Q: What is the target?

A: It is a head-tail adaptor protein from Actinomadura, or possibly one domain of it.

Q: The target sequence is MGNPVGAVMGLLAATLGPDSLTVIQPGPTDAHGDPAGPDARALVAGCQVQPAGSTENNDSGDTVTTRMRVYAPAYAPVTATSRIEWNTLPWDVEGEPQVWPGPTGAPHHMEFVIVRTTG

The starting design, a 68-residue minibinder, is SELLKLLIAAAEEIIYTIELFSQKYIEEVKSGNPNKEVIDSDLKTVERNTEALKIVLKLIEEEIKKEQ

Predicted complex (target, then binder):
């Protein structure tokens, strides 16, 4: 196998981590607010998901909010309105994803927080 | 060569990732309540990228030899 470009691209694709996410963008709706097409789904490999804290709200009946910080490839199709499937669970994106530049000035990675509330 | 430029750029990106997660690792260790899962993940990320860097540096060496 003499394709060093492919080998390097493979190495770069895994540098952040081994996690995969499914990014879900809501499909369109019609004039009545009913679904008019399917959600768009994209698999994003090469991510890392880390704990970012959990909060418990005992004032209103024992809900728990779990936050995870995601490090993803810079061109992941994640927006503030995206939903995330990870670890077989649904998560919402909290806030705006941020793209960070690397040493060449080109995008290096994206960071965002996903949140799930249980109760 | 164009390949050499690609290899150097890849090495620079890997080095940046090593720096980022090394800094995260140290900051977590120094915090008042370190999270062991974060520490372990940051360390594994540094280790994985160190191995990737070794591979890229060897490819750079091989490319330089071809140009001699």
């Amino acid at each position: 196998m003499g394709n060093p470009v492919g080998a390097v691209m493979g190495l770069l694709a895994a540098t952040l981590g081994p996690d995969s996410l499914t990014v879900i963008q809501p499909g369109p709706t019609d004039a009545h607010g009913d679904p008019a097409g399917p959600d768009a789904r994209a698999l994003v490999a090469g991510c890392q998901v880390q704990p970012a804290g959990s909060t418990e709200n005992n004032d209103s009946g024992d809900t728990v909010t779990t936050r995870m910080r995601v490090y993803a490839p810079a061109y992941a199709p994640v927006t503030a309105t995206s939903r995330i499937e990870w670890n077989t669970l649904p998560w919402d994106v909290e806030g705006e994803p941020q793209v960070w530049p690397g040493p060449t000035g080109a995008p290096h990675h994206m960071e965002f927080v996903i949140v799930r509330t249980t109760g | 060569s164009e390949l050499l430029k690609l290899l150097i750029a890849a090495a620079e990106e890997i080095i940046y990732t090593i720096e980022l997660f090394s800094q995260k690792y140290i900051e977590e260790v120094k915090s008042g309540n370190p999270n062991k899962e974060v520490i372990d993940s940051d360390l594994k990320t540094v280790e994985r990228n160190t191995e990737a860097l070794k591979i890229v540096l060897k490819l750079i060496e091989e490319e330089i030899k071809k140009e001699q």

Where does it sit?

A: Its two helices cover a largely nonpolar helical stretch of the target (P4 to A14), the adjoining loop (T15 to G17), strand residues including Q48 to G53 and Y71, and the region from P101 to E111. All structures and outcomes here are computed, and none comes from a laboratory measurement.

Q: What does N49F do in the binder's second helix?

A: Predicted affinity decreases sharply. N49 lies against target T15 and hydrogen-bonds to its backbone, whereas phenylalanine cannot make that bond and meets L12 instead. Other contacts rearrange, suggesting that the ring fits poorly where a small amide suits. The starting design remains the parent sequence, the best so far and the basis for the next variant.

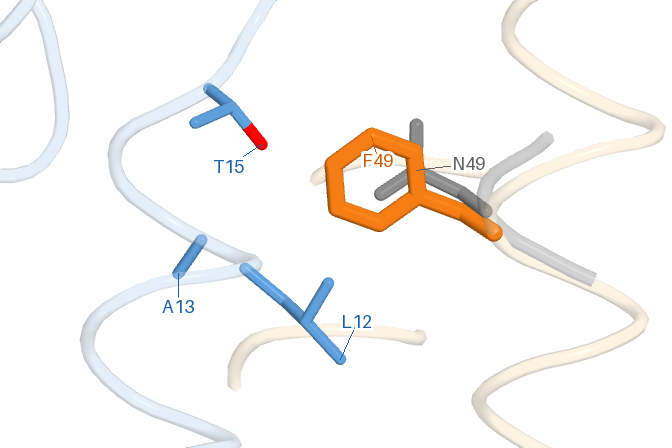
N49F near target L12, A13 and T15, with the old side chain gray, the new one orange and target residues blue. The close-ups each come from a single predicted structure, whose polar contacts are dashed; some don't hold up in repeat predictions, and the text doesn't count them.

Q: And E37L, in the same helix?

A: Predicted affinity is about the same. Both side chains rest against target P51, so the negative charge seems dispensable. The parent sequence keeps E37.

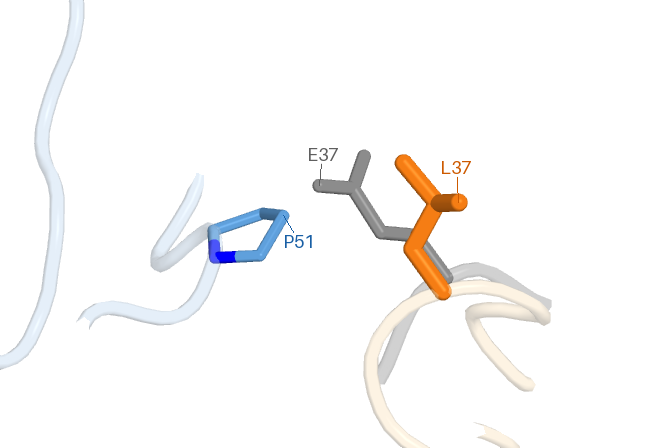
E37L beside target P51.

Q: What about its neighbor, with V38E?

A: This decreases predicted affinity and is dropped. Valine contacts the nonpolar ring of target P51, while glutamate lies against Q50. A charged group may be a poor match for this spot.

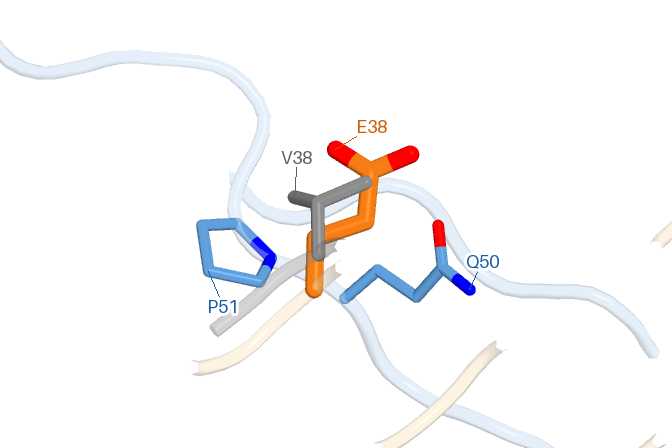
V38E with target Q50 and P51.

Q: How does L6I fare in the first helix?

A: It leaves predicted affinity essentially unchanged. Leucine sits against target V5, and isoleucine only grazes V5 and M9, so a snug fit here seems to matter little. L6 stays.

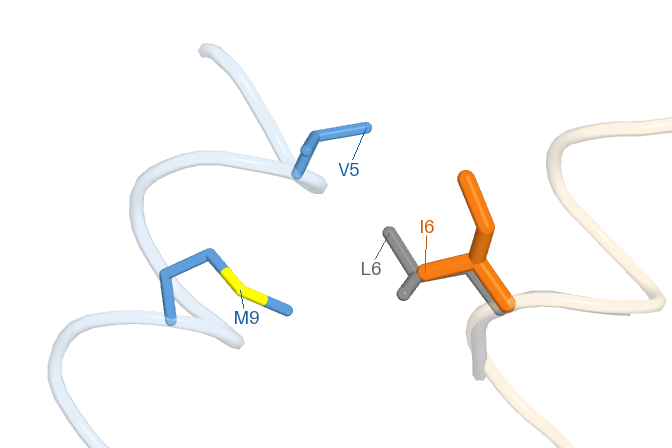
L6I near target V5 and M9.

Q: What if L3I is paired with V38A?

A: Predicted affinity holds steady, and neither is kept. The binder's hold loosens on target P4 at position 3 and on P51 at position 38. Since alanine is tolerated here, the result for V38E probably reflects glutamate's presence more than valine's absence.

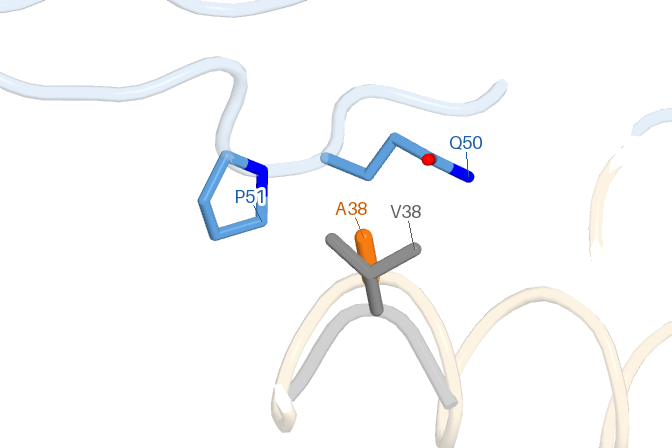
V38A with target Q50 and P51.

Q: And L3E with A10G?

A: There is no real change in predicted affinity. Position 3 moves from target P4 to V5, and glycine gives up most of alanine's contact with L12. Binder L7 and V56 pick up nonpolar contacts on that target helix, perhaps compensating. The parent sequence stands.

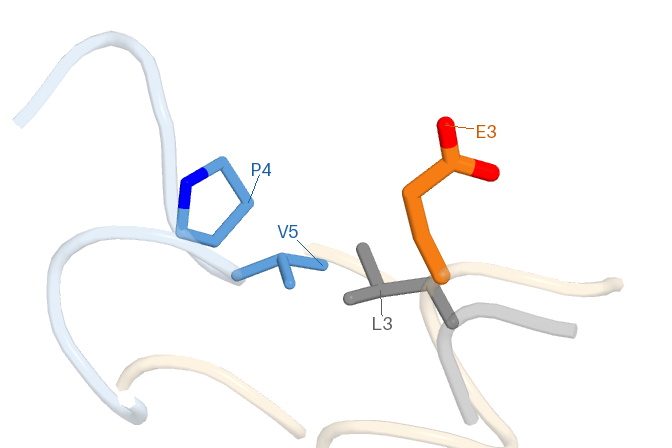
L3E near target P4 and V5.

Q: What does E13P do within the first helix?

A: Predicted affinity stays level, although proline often strains helices. The hydrogen bond to target H108 involves backbone and survives, while other contacts are both gained and lost. Proline is not retained.

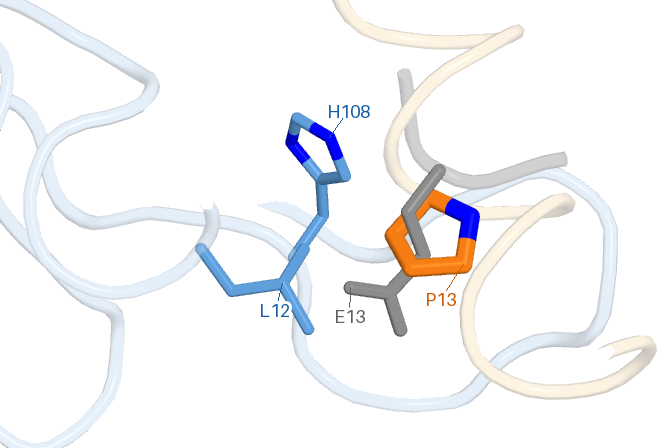
E13P with target L12 and H108.

Q: What about N35I, in the binder's loop, together with D42N in the second helix?

A: Predicted affinity increases, and this variant becomes the parent sequence. Isoleucine settles against target P51, which asparagine only skims, and N42 keeps the hydrogen bond to Q50 without aspartate's charge. Binder F21 also reaches target L16, and binder K24 trades its hydrogen bond to Y71 for a salt bridge with E111. Either substitution, or both, could be responsible.

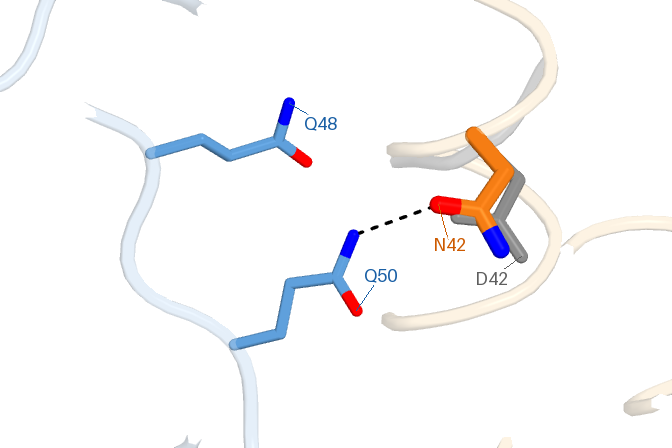
D42N near target Q48 and Q50.

Q: How do L3K and E62M fare?

A: A large decrease in predicted affinity rules the pair out. Lysine loses leucine's contact with target P4, and position 62 has no lasting contact either way. Binder A10, T17 and R48 also lose contacts along target L12 to T15. Position 3 tolerates other substitutions, so losing P4 hardly explains a drop this size, and the cause is unclear.

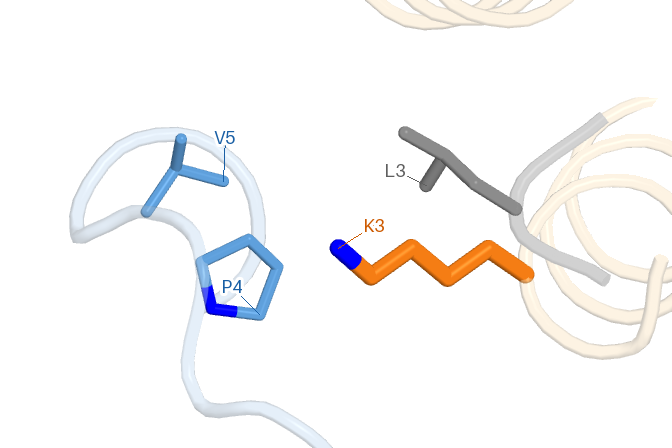
L3K near target P4 and V5.

Q: And E37K with L59E, both in the second helix?

A: Predicted affinity decreases, so the parent sequence is unchanged. Lysine still meets target P51, while position 59 goes from brushing V8 to brushing P4. Binder R48 loses its hydrogen bonds to the backbone of T15 and L16. A charge near the nonpolar target helix may be unsettling, but the two substitutions cannot be separated.

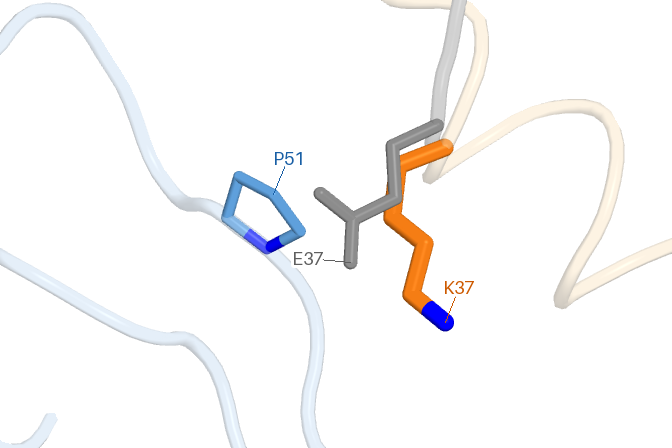
E37K beside target P51.

Q: What does S41M do, also in the second helix?

A: It increases predicted affinity and joins the parent sequence. Serine scarcely reaches target Q48 and Q50, whereas methionine lies against both. Its long, flexible side chain probably fills a gap, since even polar glutamines offer carbon surface to rest on.

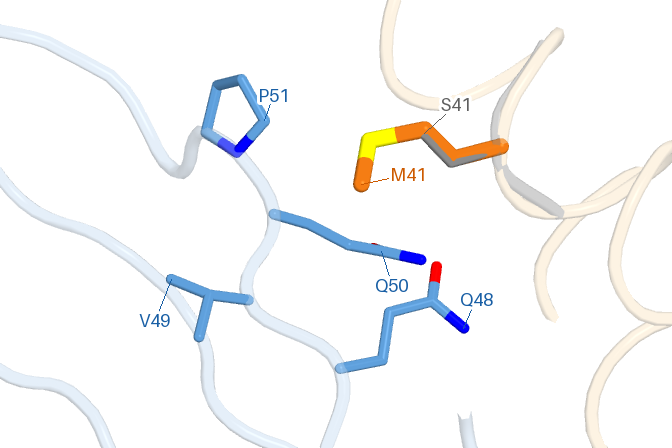
M41 and the serine it replaces in S41M, beside target Q48, V49, Q50 and P51.

Q: What about E12N with I35Q?

A: Predicted affinity hardly moves, and neither is adopted. Binder position 12 only skims target P103 in both forms. Glutamine gives up isoleucine's close fit with P51 and A52, which suggests that this loop contact is not essential.

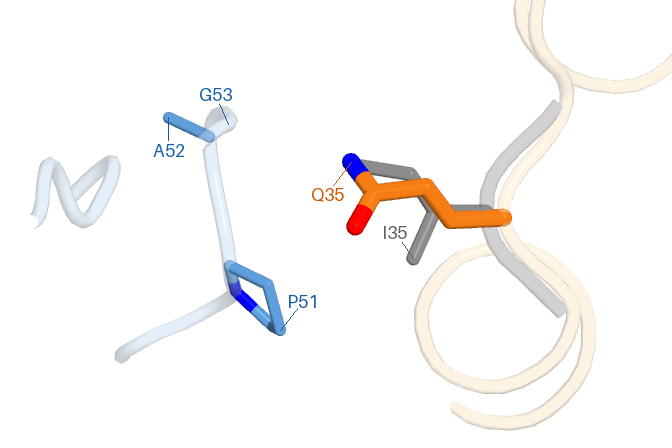
I35Q with target P51, A52 and G53.

Q: And E13D with L20Q, in the first helix?

A: Together they decrease predicted affinity and are discarded. Aspartate still contacts target L12 and hydrogen-bonds to H108, but glutamine loses leucine's contact with H109. The salt bridge from binder K24 to E111 also disappears. These losses point tentatively to L20Q, though it is never tested alone.

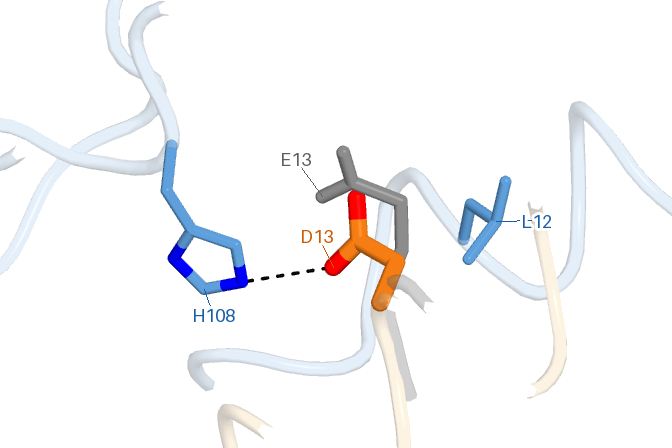
E13D near target L12 and H108.

Q: What happens with T17S and E37L?

A: Predicted affinity is much as before. In the first helix, serine keeps threonine's contact with target T15 but loses its hydrogen bond to H108, so that bond seems expendable. L37 again rests on P51. Neither is carried forward.

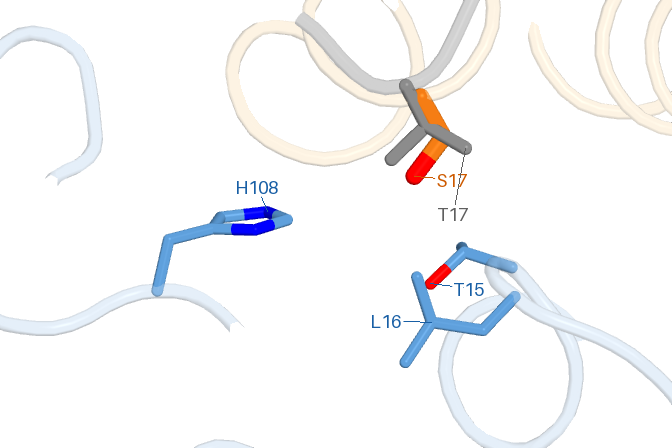
T17S with target T15, L16 and H108.

Q: How about E12S with Y16N?

A: The pair has little effect on predicted affinity and is not kept. Serine loses a faint contact with target P103. Asparagine still meets P103 and H108, but lacks tyrosine's contact with G102 and its hydrogen bond to the P101 backbone. The large ring appears optional.

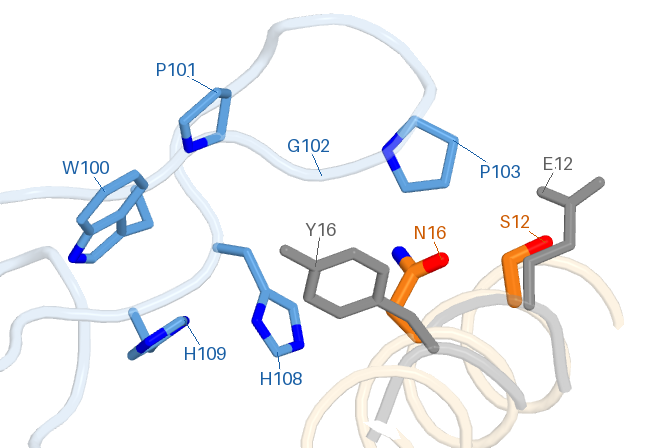
Y16N and E12S near target W100 to P103, H108 and H109.

Q: And F21L in the first helix with R48M in the second?

A: Predicted affinity decreases steeply, and the parent sequence stays. Phenylalanine lies against target L16 and Y71, while leucine merely grazes T15 and L16. Arginine hydrogen-bonds to the backbone of A14, T15 and L16, while methionine lacks its donor groups and falls out of contact. Either loss could be costly, and their shares are unknown.

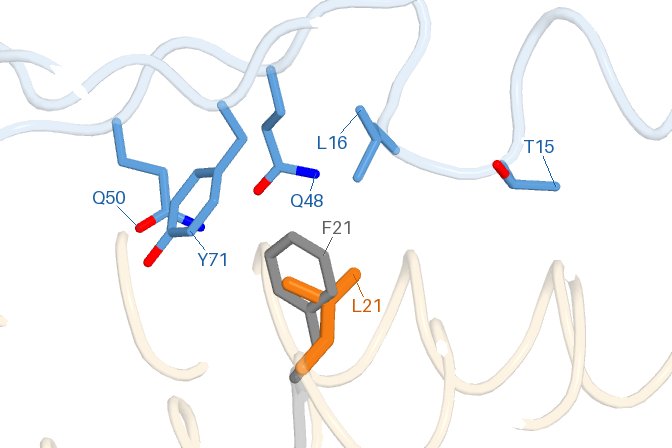
F21L with target T15, L16, Q48, Q50 and Y71.

Q: What does A9K do in the first helix?

A: Predicted affinity is effectively unaltered. Neither side chain keeps contact with the target, so the charge probably faces solvent. A9 remains.

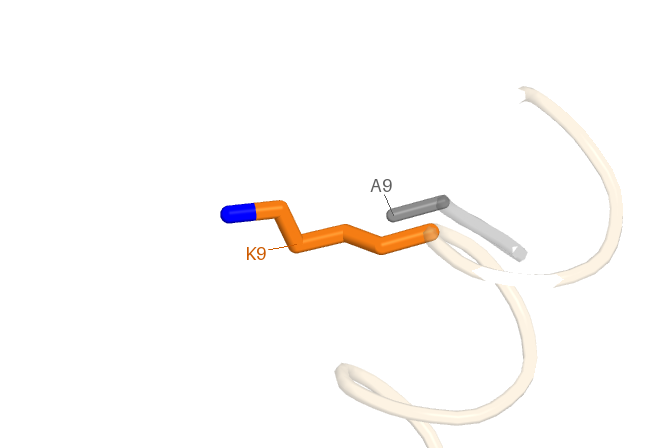
A9K, with no target residue close enough to be drawn.

Q: And T17V?

A: Predicted affinity increases, and valine enters the parent sequence. It keeps the contact with target T15 while replacing threonine's hydroxyl with a methyl, losing the hydrogen bond to H108. Serine loses that bond too without any gain, so the benefit plausibly comes from more nonpolar surface in a similar shape. Further away, binder L59 takes over from L3 against target P4.

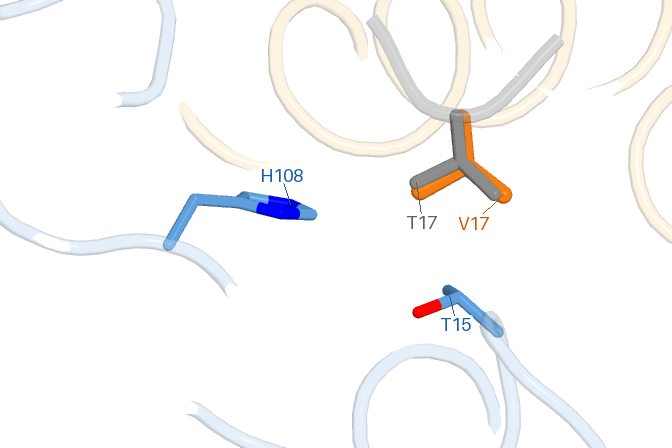
T17V with target T15 and H108.

Q: Which design is best overall?

A: It carries T17V, N35I, S41M and D42N. Its predicted affinity is far above that of the start, and its interface is modelled with confidence.

Its sequence is SELLKLLIAAAEEIIYVIELFSQKYIEEVKSGNPIKEVIDMNLKTVERNTEALKIVLKLIEEEIKKEQ

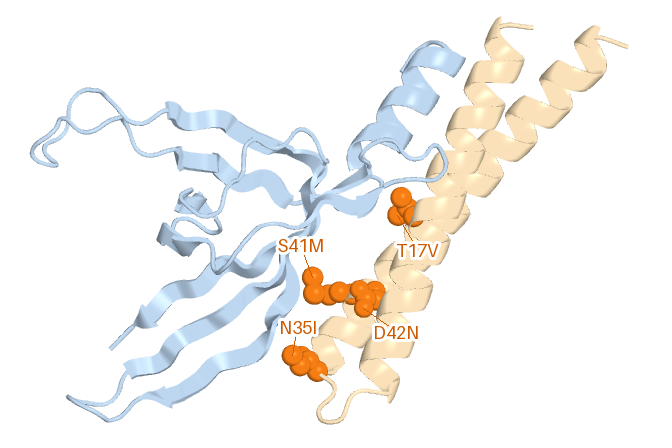
The final complex, with the target pale blue, the binder pale orange and side chains that differ from the start as orange spheres.

Q: What does this target want from a binder?

A: The predictions favor polar groups that meet the backbone around target T15, with nonpolar side chains nearby. The clearest single-substitution evidence supports a small amide at binder position 49, valine at 17 against T15, and methionine at 41 across Q48 and Q50.

Paired substitutions give less certain support to R48 for backbone hydrogen bonds, aromatic F21 against target L16 and Y71, and L20 against H109. They also favor the combination of I35 and N42, which accompanies the salt bridge from binder K24 to target E111. Binder positions 6, 9, 12 and 16 tolerate the replacements tried.

The predictions argue against a bulky ring at 49 and glutamate at 38. They also disfavor the pairs F21L with R48M, L3K with E62M, E37K with L59E, and E13D with L20Q, without showing which member of each is at fault.